# Side-chain changes in a minibinder against a bacterial DUF559 domain-containing protein

Target sequence: MIIHYNNNLKHLSSQLRNDSTQSEIRLWKYLKSKQTGVRFIRQKPIGNYIVDFYCKELRLAIELDGLSHQYEETMKKDEEKEAYLNEMGIEVLRFEDKEVLGDIDNVMAVLLDYIERRVV

Starting minibinder, 77 residues: QPLTRAELFRRILEEYVRMVVEEGKPKTKAYKILRKKYGPAASEVYMAWQANRMEPERLARKRKPGEIVEHLVAAAQ

Predicted starting complex, target first:
């Protein structure tokens, strides 16, 4: 008897998470080492939430959204997270995974312009 | 007569919403185009959608660009 047909479900779940992970990896290549002029930290815990990237100097969280963020229930959870972060004095900037993966230069144009306006 | 700040915001917003909703451009691409055309004033439009997110996203799915414009103009006042 061969025992690994349950592994296909684990691999599919891992593949779906990898698409979100790939956008995070790609954006990190542009954020790391203070390349933007400010320091970002990956996967920063804040309260009961984890933000994808966080800059303490600017009190700025960056969140990357996959396809599931288009659904009403997910948007409500995102609203609750964002409200909590805003109450803590943290501003949230969101980009879609496909923008990061397909057109990183446009994402960086938004982000760098935002940073330059805040770092005077 | 020069545009007031509110009139400039509305003009940029109308172009932004048309690009995103009617033309299907990603928000960051629409922003980059408008940033070149209008300078830093385009940032306020981008951030207004981000700050009011849920309702503009619903209206965009329903392809109601004029209602997005009115919603965000009202929120900015």

The site on the DUF559 protein comprised a strand, from Glu91 to Phe95, and neighbouring helices. It combined hydrophobic residues, including Leu93, Val110 and Tyr114, with charged ones such as Glu79, Glu82, Arg94, Glu99, Asp113 and Arg117. All structures and binding outcomes below were computed predictions, and none was measured experimentally.

Each step altered the baseline, the best design up to that point. Changed residues always belong to the binder, and their contact partners to the target.

## 1. Positions 46 and 61

The first step put arginine in place of Tyr46 and glutamate in place of Arg61, both in helix 3. The starting design had no reliable placement on the target, so their contacts were unknown. The variant ranked lower, and its placement was also uncertain.

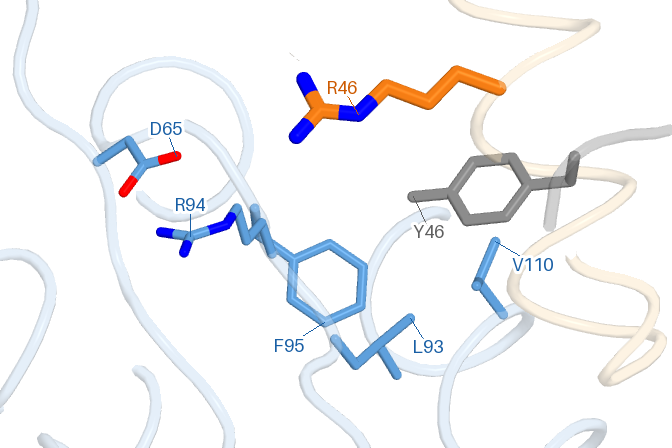
Arginine (orange) in place of Tyr46 (gray), with target residues including Leu93, Arg94 and Val110 in blue. The close-ups each come from a single predicted structure, whose polar contacts are dashed; only those that persist from model to model count as bonds in the text.

## 2. Positions 43 and 50

Helix 3 received arginine in place of Ser43 and phenylalanine in place of Gln50. Predicted binding was weaker, with no dependable structure to explain why.

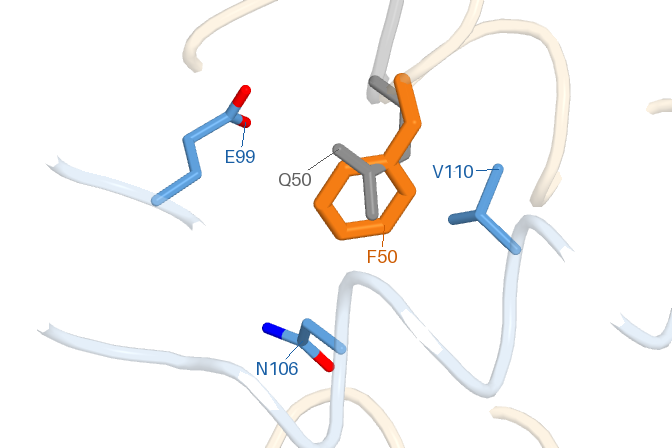
Phenylalanine in place of Gln50, with target Glu99, Asn106 and Val110 and the old binder overlaid on the new pose.

## 3. Positions 31 and 54

Arginine in place of Tyr31, in helix 2, accompanied leucine in place of Met54, in helix 3. The predicted effect was negative, and the interface stayed undefined.

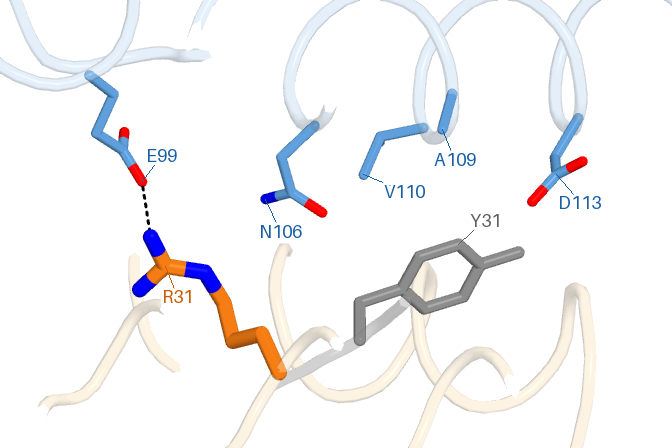
Arginine in place of Tyr31, with target Asn106, Val110 and Asp113.

## 4. Positions 35 and 46

This step combined histidine in place of Arg35, in helix 2, with asparagine in place of Tyr46. The design was predicted to bind worse, again without a settled orientation.

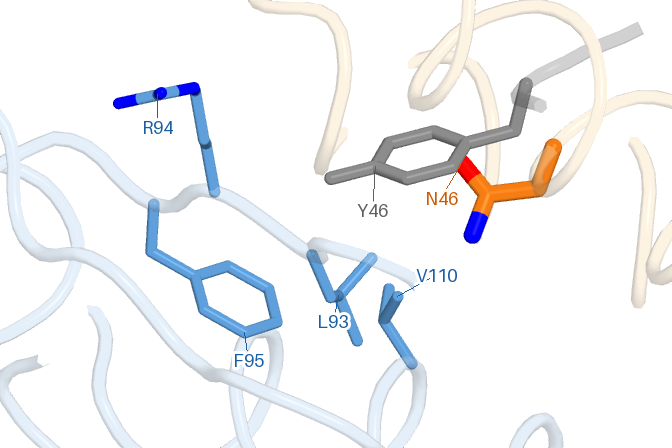
Asparagine in place of Tyr46, with target Leu93, Phe95 and Val110.

## 5. Positions 43 and 57

Lysine in place of Ser43 was paired with arginine in place of Glu57, further along helix 3. The pair ranked lower, and no contacts could be assigned.

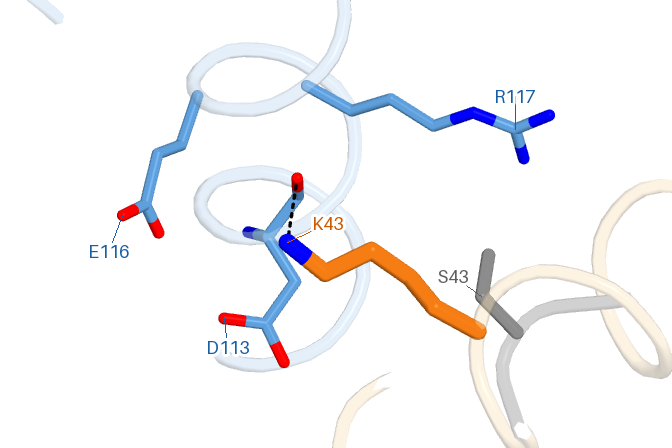
Lysine in place of Ser43, with target Asp113, Glu116 and Arg117.

## 6. Positions 27, 43 and 53

Helix 2 took glycine in place of Lys27, while helix 3 took aspartate in place of Ser43 and leucine in place of Arg53. The variant was predicted to bind more weakly, and its position remained unresolved.

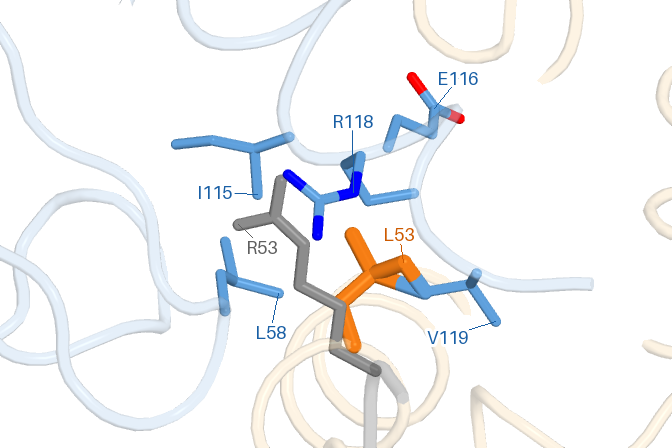
Leucine in place of Arg53, with target Leu58, Ile115 and Val119 and the old binder overlaid on the new pose.

## 7. Position 43

Phenylalanine in place of Ser43 was tried alone, still on the starting design. It was predicted to bind far better and became the baseline. The binder now had a defined pose, with the ring resting against target Asp113, Tyr114 and Arg117. A large nonpolar group probably covered the tyrosine and the arginine's aliphatic stem as serine could not.

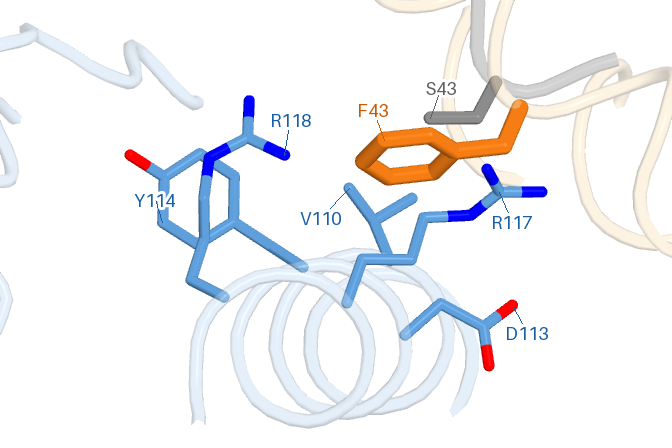
Phenylalanine in place of Ser43, with target Asp113, Tyr114 and Arg117.

## 8. Position 50

Next came tyrosine in place of Gln50, which had lain against target Leu93 and hydrogen-bonded to the backbone of Arg94. The variant ranked far lower. Tyrosine kept the hydrogen bond but leaned on Arg94 instead of Leu93, suggesting that the rigid ring fitted the strand less well than glutamine.

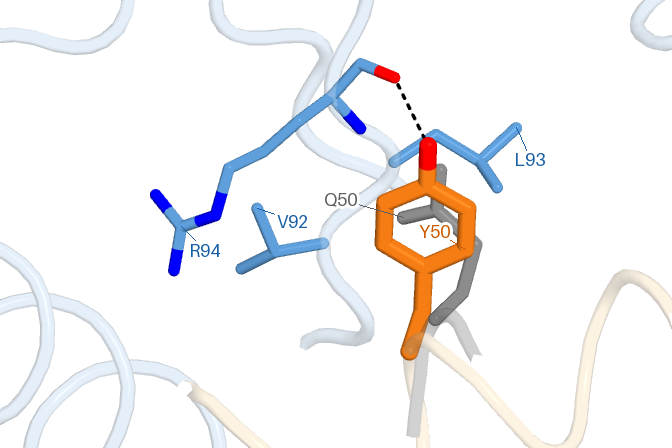
Tyrosine in place of Gln50, with target Val92, Leu93 and Arg94.

## 9. Positions 43, 46 and 53

This step put methionine in place of Phe43, phenylalanine in place of Tyr46 and serine in place of Arg53. Phe43 had covered the target's Tyr114 patch, Tyr46 had touched Val110, and Arg53 had formed a salt bridge with Glu82 while lying against Arg94.

The predicted effect was negative. Met43 kept the ring's partners and added Val110, and Phe46 still met Val110, but Ser53 made no lasting contact. Losing the salt bridge may have mattered, although that change was not isolated.

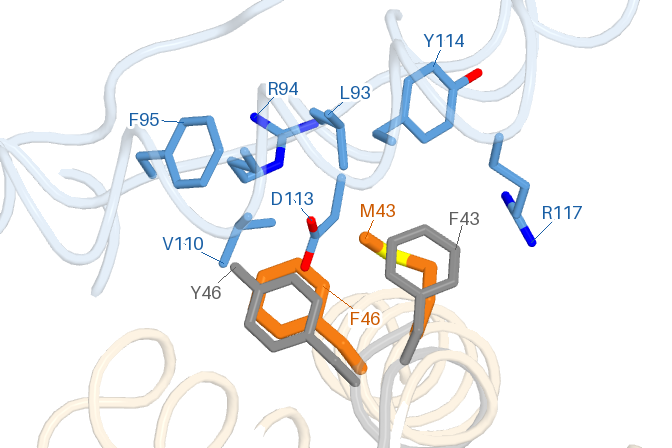
Methionine in place of Phe43 and phenylalanine in place of Tyr46, with target Val110, Tyr114 and Arg117.

## 10. Positions 32 and 54

Arginine in place of Lys32, in helix 2, came with tryptophan in place of Met54. The lysine had hydrogen-bonded to target Asn106, and the methionine had touched Met75 and Glu79.

The design was predicted to bind more tightly, and both changes were carried forward. Arg32 kept the hydrogen bond and reached Ala109, while Trp54 added Asp78, Glu82 and Arg94 to methionine's partners. Binder Arg61 also gained a salt bridge with Glu72. Broader coverage at either position could account for the gain.

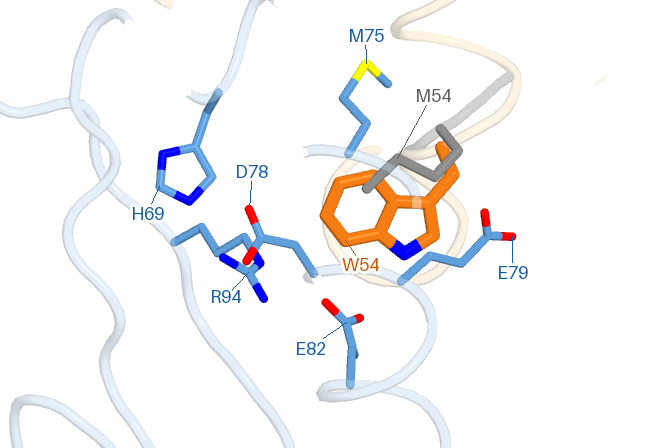
Tryptophan in place of Met54, with target Met75, Asp78, Glu79, Glu82 and Arg94.

## 11. Positions 28, 44 and 53

The changes were tyrosine in place of Thr28, tyrosine in place of Glu44 and glutamate in place of Arg53. Thr28, in helix 2, had nestled among target Phe95, Asn106, Val107 and Val110 and hydrogen-bonded to Glu99. In helix 3, Glu44 had grazed Arg117 and Arg53 had paired with Glu82.

Predicted binding was far worse, and the pose became unreliable. Tyrosine was plausibly too large for threonine's niche, and Glu82 may have repelled the new glutamate.

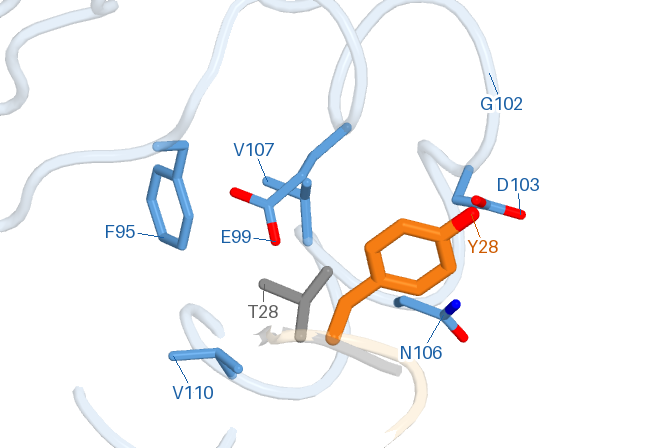
Tyrosine in place of Thr28, overlaid on the earlier pose, with target Phe95, Glu99 and Val107.

## 12. Positions 27 and 44

Glutamate in place of Lys27 was combined with aspartate in place of Glu44. The backbone of Lys27 had hydrogen-bonded to target Glu99, while Glu44 had only brushed Arg117.

This variant ranked lower. Asp44 formed a salt bridge with Arg117, but Glu27 scarcely met Glu99, and binder Arg58 and Arg61 lost their bridges to Glu72. An acid at position 27 may have been unwelcome beside the acidic Glu99.

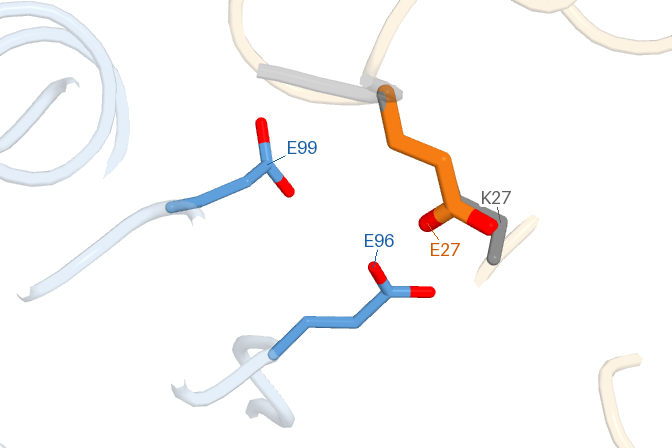
Glutamate in place of Lys27, with target Glu96 and Glu99.

## 13. Positions 26, 28 and 32

The binder received lysine in place of Pro26, leucine in place of Thr28 and threonine in place of Arg32. Pro26, in a loop, had touched target Glu99, Thr28 had hydrogen-bonded to it, and Arg32 had engaged Asn106 and Ala109.

The predicted effect was strongly negative, leaving no trustworthy pose. As in step 11, a bulkier residue had displaced Thr28, which suggested a need for its small, polar side chain, though other changes were present both times.

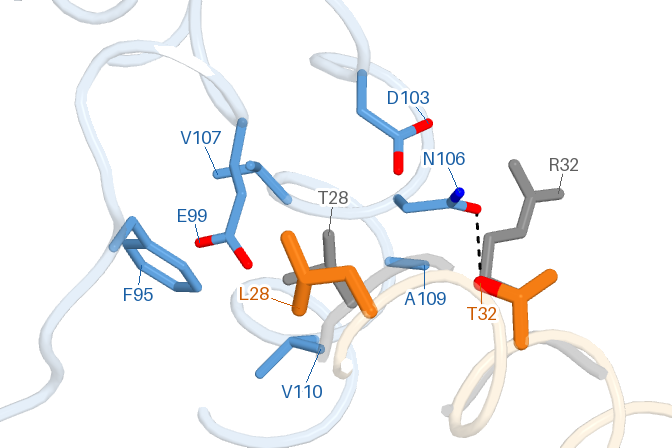
Leucine in place of Thr28 and threonine in place of Arg32, with target Phe95, Glu99, Asn106 and Ala109.

## 14. Position 44

Aspartate in place of Glu44, which had skimmed target Arg117, was now tested alone. Predicted binding was about the same, and the baseline stood. Asp44 bridged to Arg117 while binder Arg53 lost its bridge to Glu82, perhaps an even trade. This pointed to Glu27 as the likelier liability in step 12.

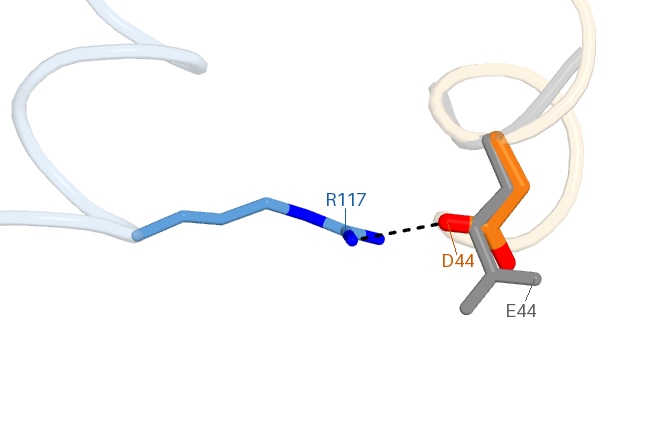
Aspartate in place of Glu44, with target Arg117.

## 15. Positions 29, 43 and 53

This step introduced arginine in place of Lys29, arginine in place of Phe43 and glutamate in place of Arg53. Lys29, in helix 2, had lightly touched target Asn106, Phe43 had covered the Tyr114 patch, and Arg53 had paired with Glu82.

The design was predicted to bind far more weakly. Arg29 made only glancing contacts, and Arg43 lost Asp113 and Tyr114 while sitting beside the like-charged Arg117. Glu53 bridged to Arg94 but lay near Asp65. Charge repulsion and lost nonpolar packing probably both contributed.

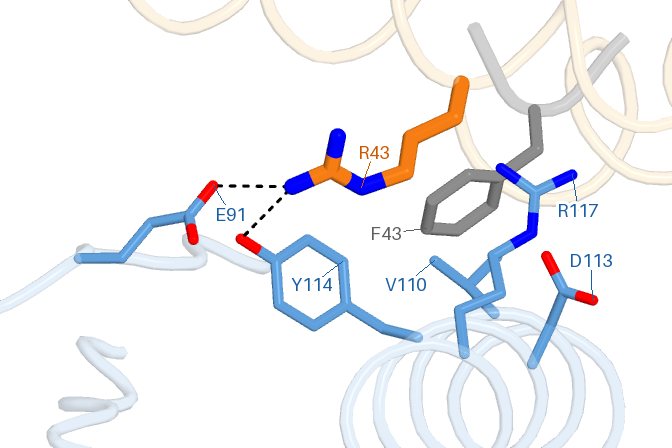
Arginine in place of Phe43, with target Asp113, Tyr114 and Arg117.

## 16. Positions 43, 44 and 51

Helix 3 took leucine in place of Phe43, aspartate in place of Glu44 and arginine in place of Ala51. Phe43 had contacted target Asp113, Tyr114 and Arg117, Glu44 had hardly reached Arg117, and Ala51 had lacked a consistent partner.

The variant ranked higher and became the baseline. Leu43 lay against Asp113 and Arg117, Asp44 bridged to Arg117, and Arg51 formed a new salt bridge with Glu91. Since Asp44 alone had been neutral, the Glu91 bridge was a plausible source of the gain, though its effect could not be separated from leucine's.

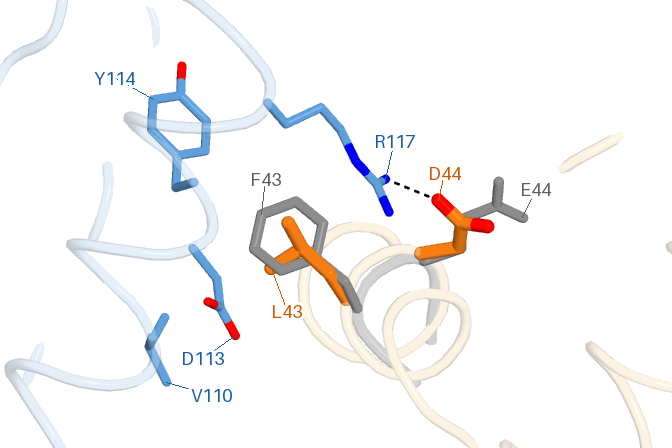
Leucine in place of Phe43 and aspartate in place of Glu44, with target Asp113, Tyr114 and Arg117.

## 17. Positions 50 and 58

Arginine in place of Gln50 accompanied lysine in place of Arg58, also in helix 3. Gln50 had held the target strand at Leu93 and Arg94, and Arg58 had bridged to Glu72 and Glu79.

The pair ranked far lower. Arg50 reached Glu82 and the backbone of Val92, but left Leu93 and brought positive charge close to Arg94. Lys58 found no stable partner. Together with step 8, this suggested that glutamine's fit to the strand was hard to replace.

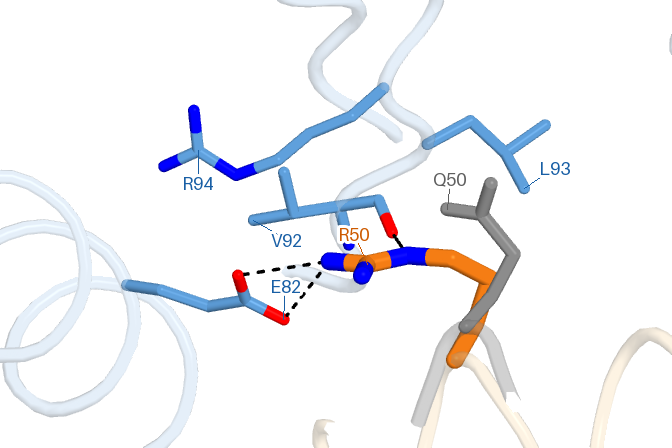
Arginine in place of Gln50, with target Glu82, Val92, Leu93 and Arg94.

## 18. Positions 43 and 54

Serine went in place of both Leu43, which had touched target Asp113 and Arg117, and Trp54, which had spanned Met75, Asp78, Glu79, Glu82 and Arg94. Binding was predicted to be worse. Ser43 only grazed Arg117, Ser54 hydrogen-bonded to Glu79, and the backbone of binder Pro40 lost its hydrogen bond to Arg117. Reduced nonpolar packing was the likely cost.

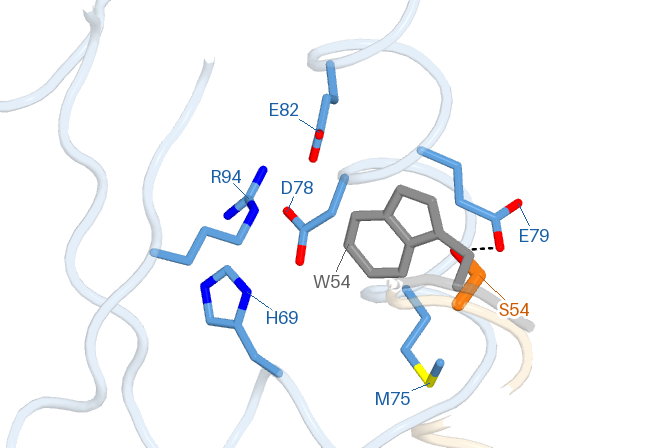
Serine in place of Trp54, with target Met75, Glu79 and Arg94.

## 19. Position 54

Valine in place of Trp54 altered the same broad contact around target Glu79, this time alone. The predicted effect was roughly neutral, and the baseline was retained. Val54 touched only Glu79, and binder Arg58 lost its bridges to Glu72 and Glu79. Neither those bridges nor tryptophan's reach therefore seemed essential, which hinted that Ser43 contributed to the loss in step 18.

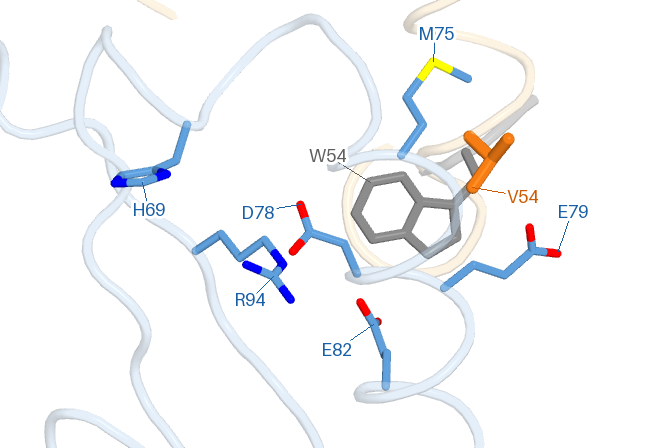
Valine in place of Trp54, with target Met75, Glu79 and Arg94.

## The final design and what the target favored

The best design came from step 16: QPLTRAELFRRILEEYVRMVVEEGKPKTKAYRILRKKYGPAALDVYMAWQRNRWEPERLARKRKPGEIVEHLVAAAQ

It carried arginine in place of Lys32, leucine in place of Ser43, aspartate in place of Glu44, arginine in place of Ala51 and tryptophan in place of Met54. It was predicted to bind far better than the start, through a confidently modelled interface.

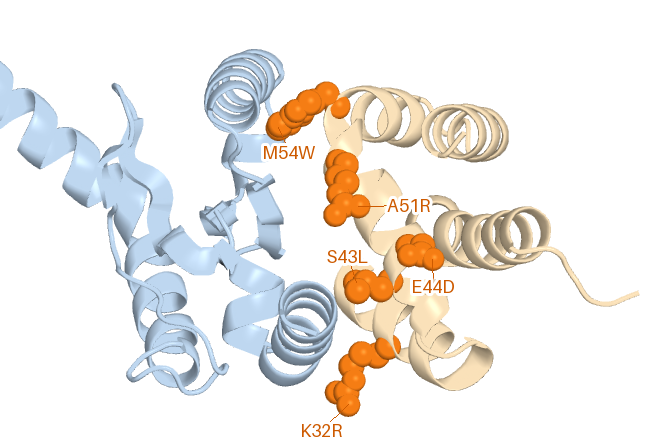
The final complex, with the target pale blue, the binder pale orange and side chains that differ from the start as orange spheres.

The predictions most clearly favored a sizeable hydrophobic residue, phenylalanine or leucine, at binder position 43, against the target helix bearing Asp113 and Arg117. They also favored glutamine at 50 against the target strand and, on evidence from combined changes, a small hydrogen-bonding threonine at 28. Arginines at 32, 51 and 53 appeared to suit target Asn106, Glu91 and Glu82, respectively. Position 54 accepted tryptophan or valine, and position 44 either acid.

The predictions disfavored designs with serine or a charged residue at 43, tyrosine or arginine at 50, added bulk at 28, an acid at 27, or the loss of Arg53, although most of these were tested alongside other changes. An extra salt bridge or a wider contact did not by itself ensure better predicted binding.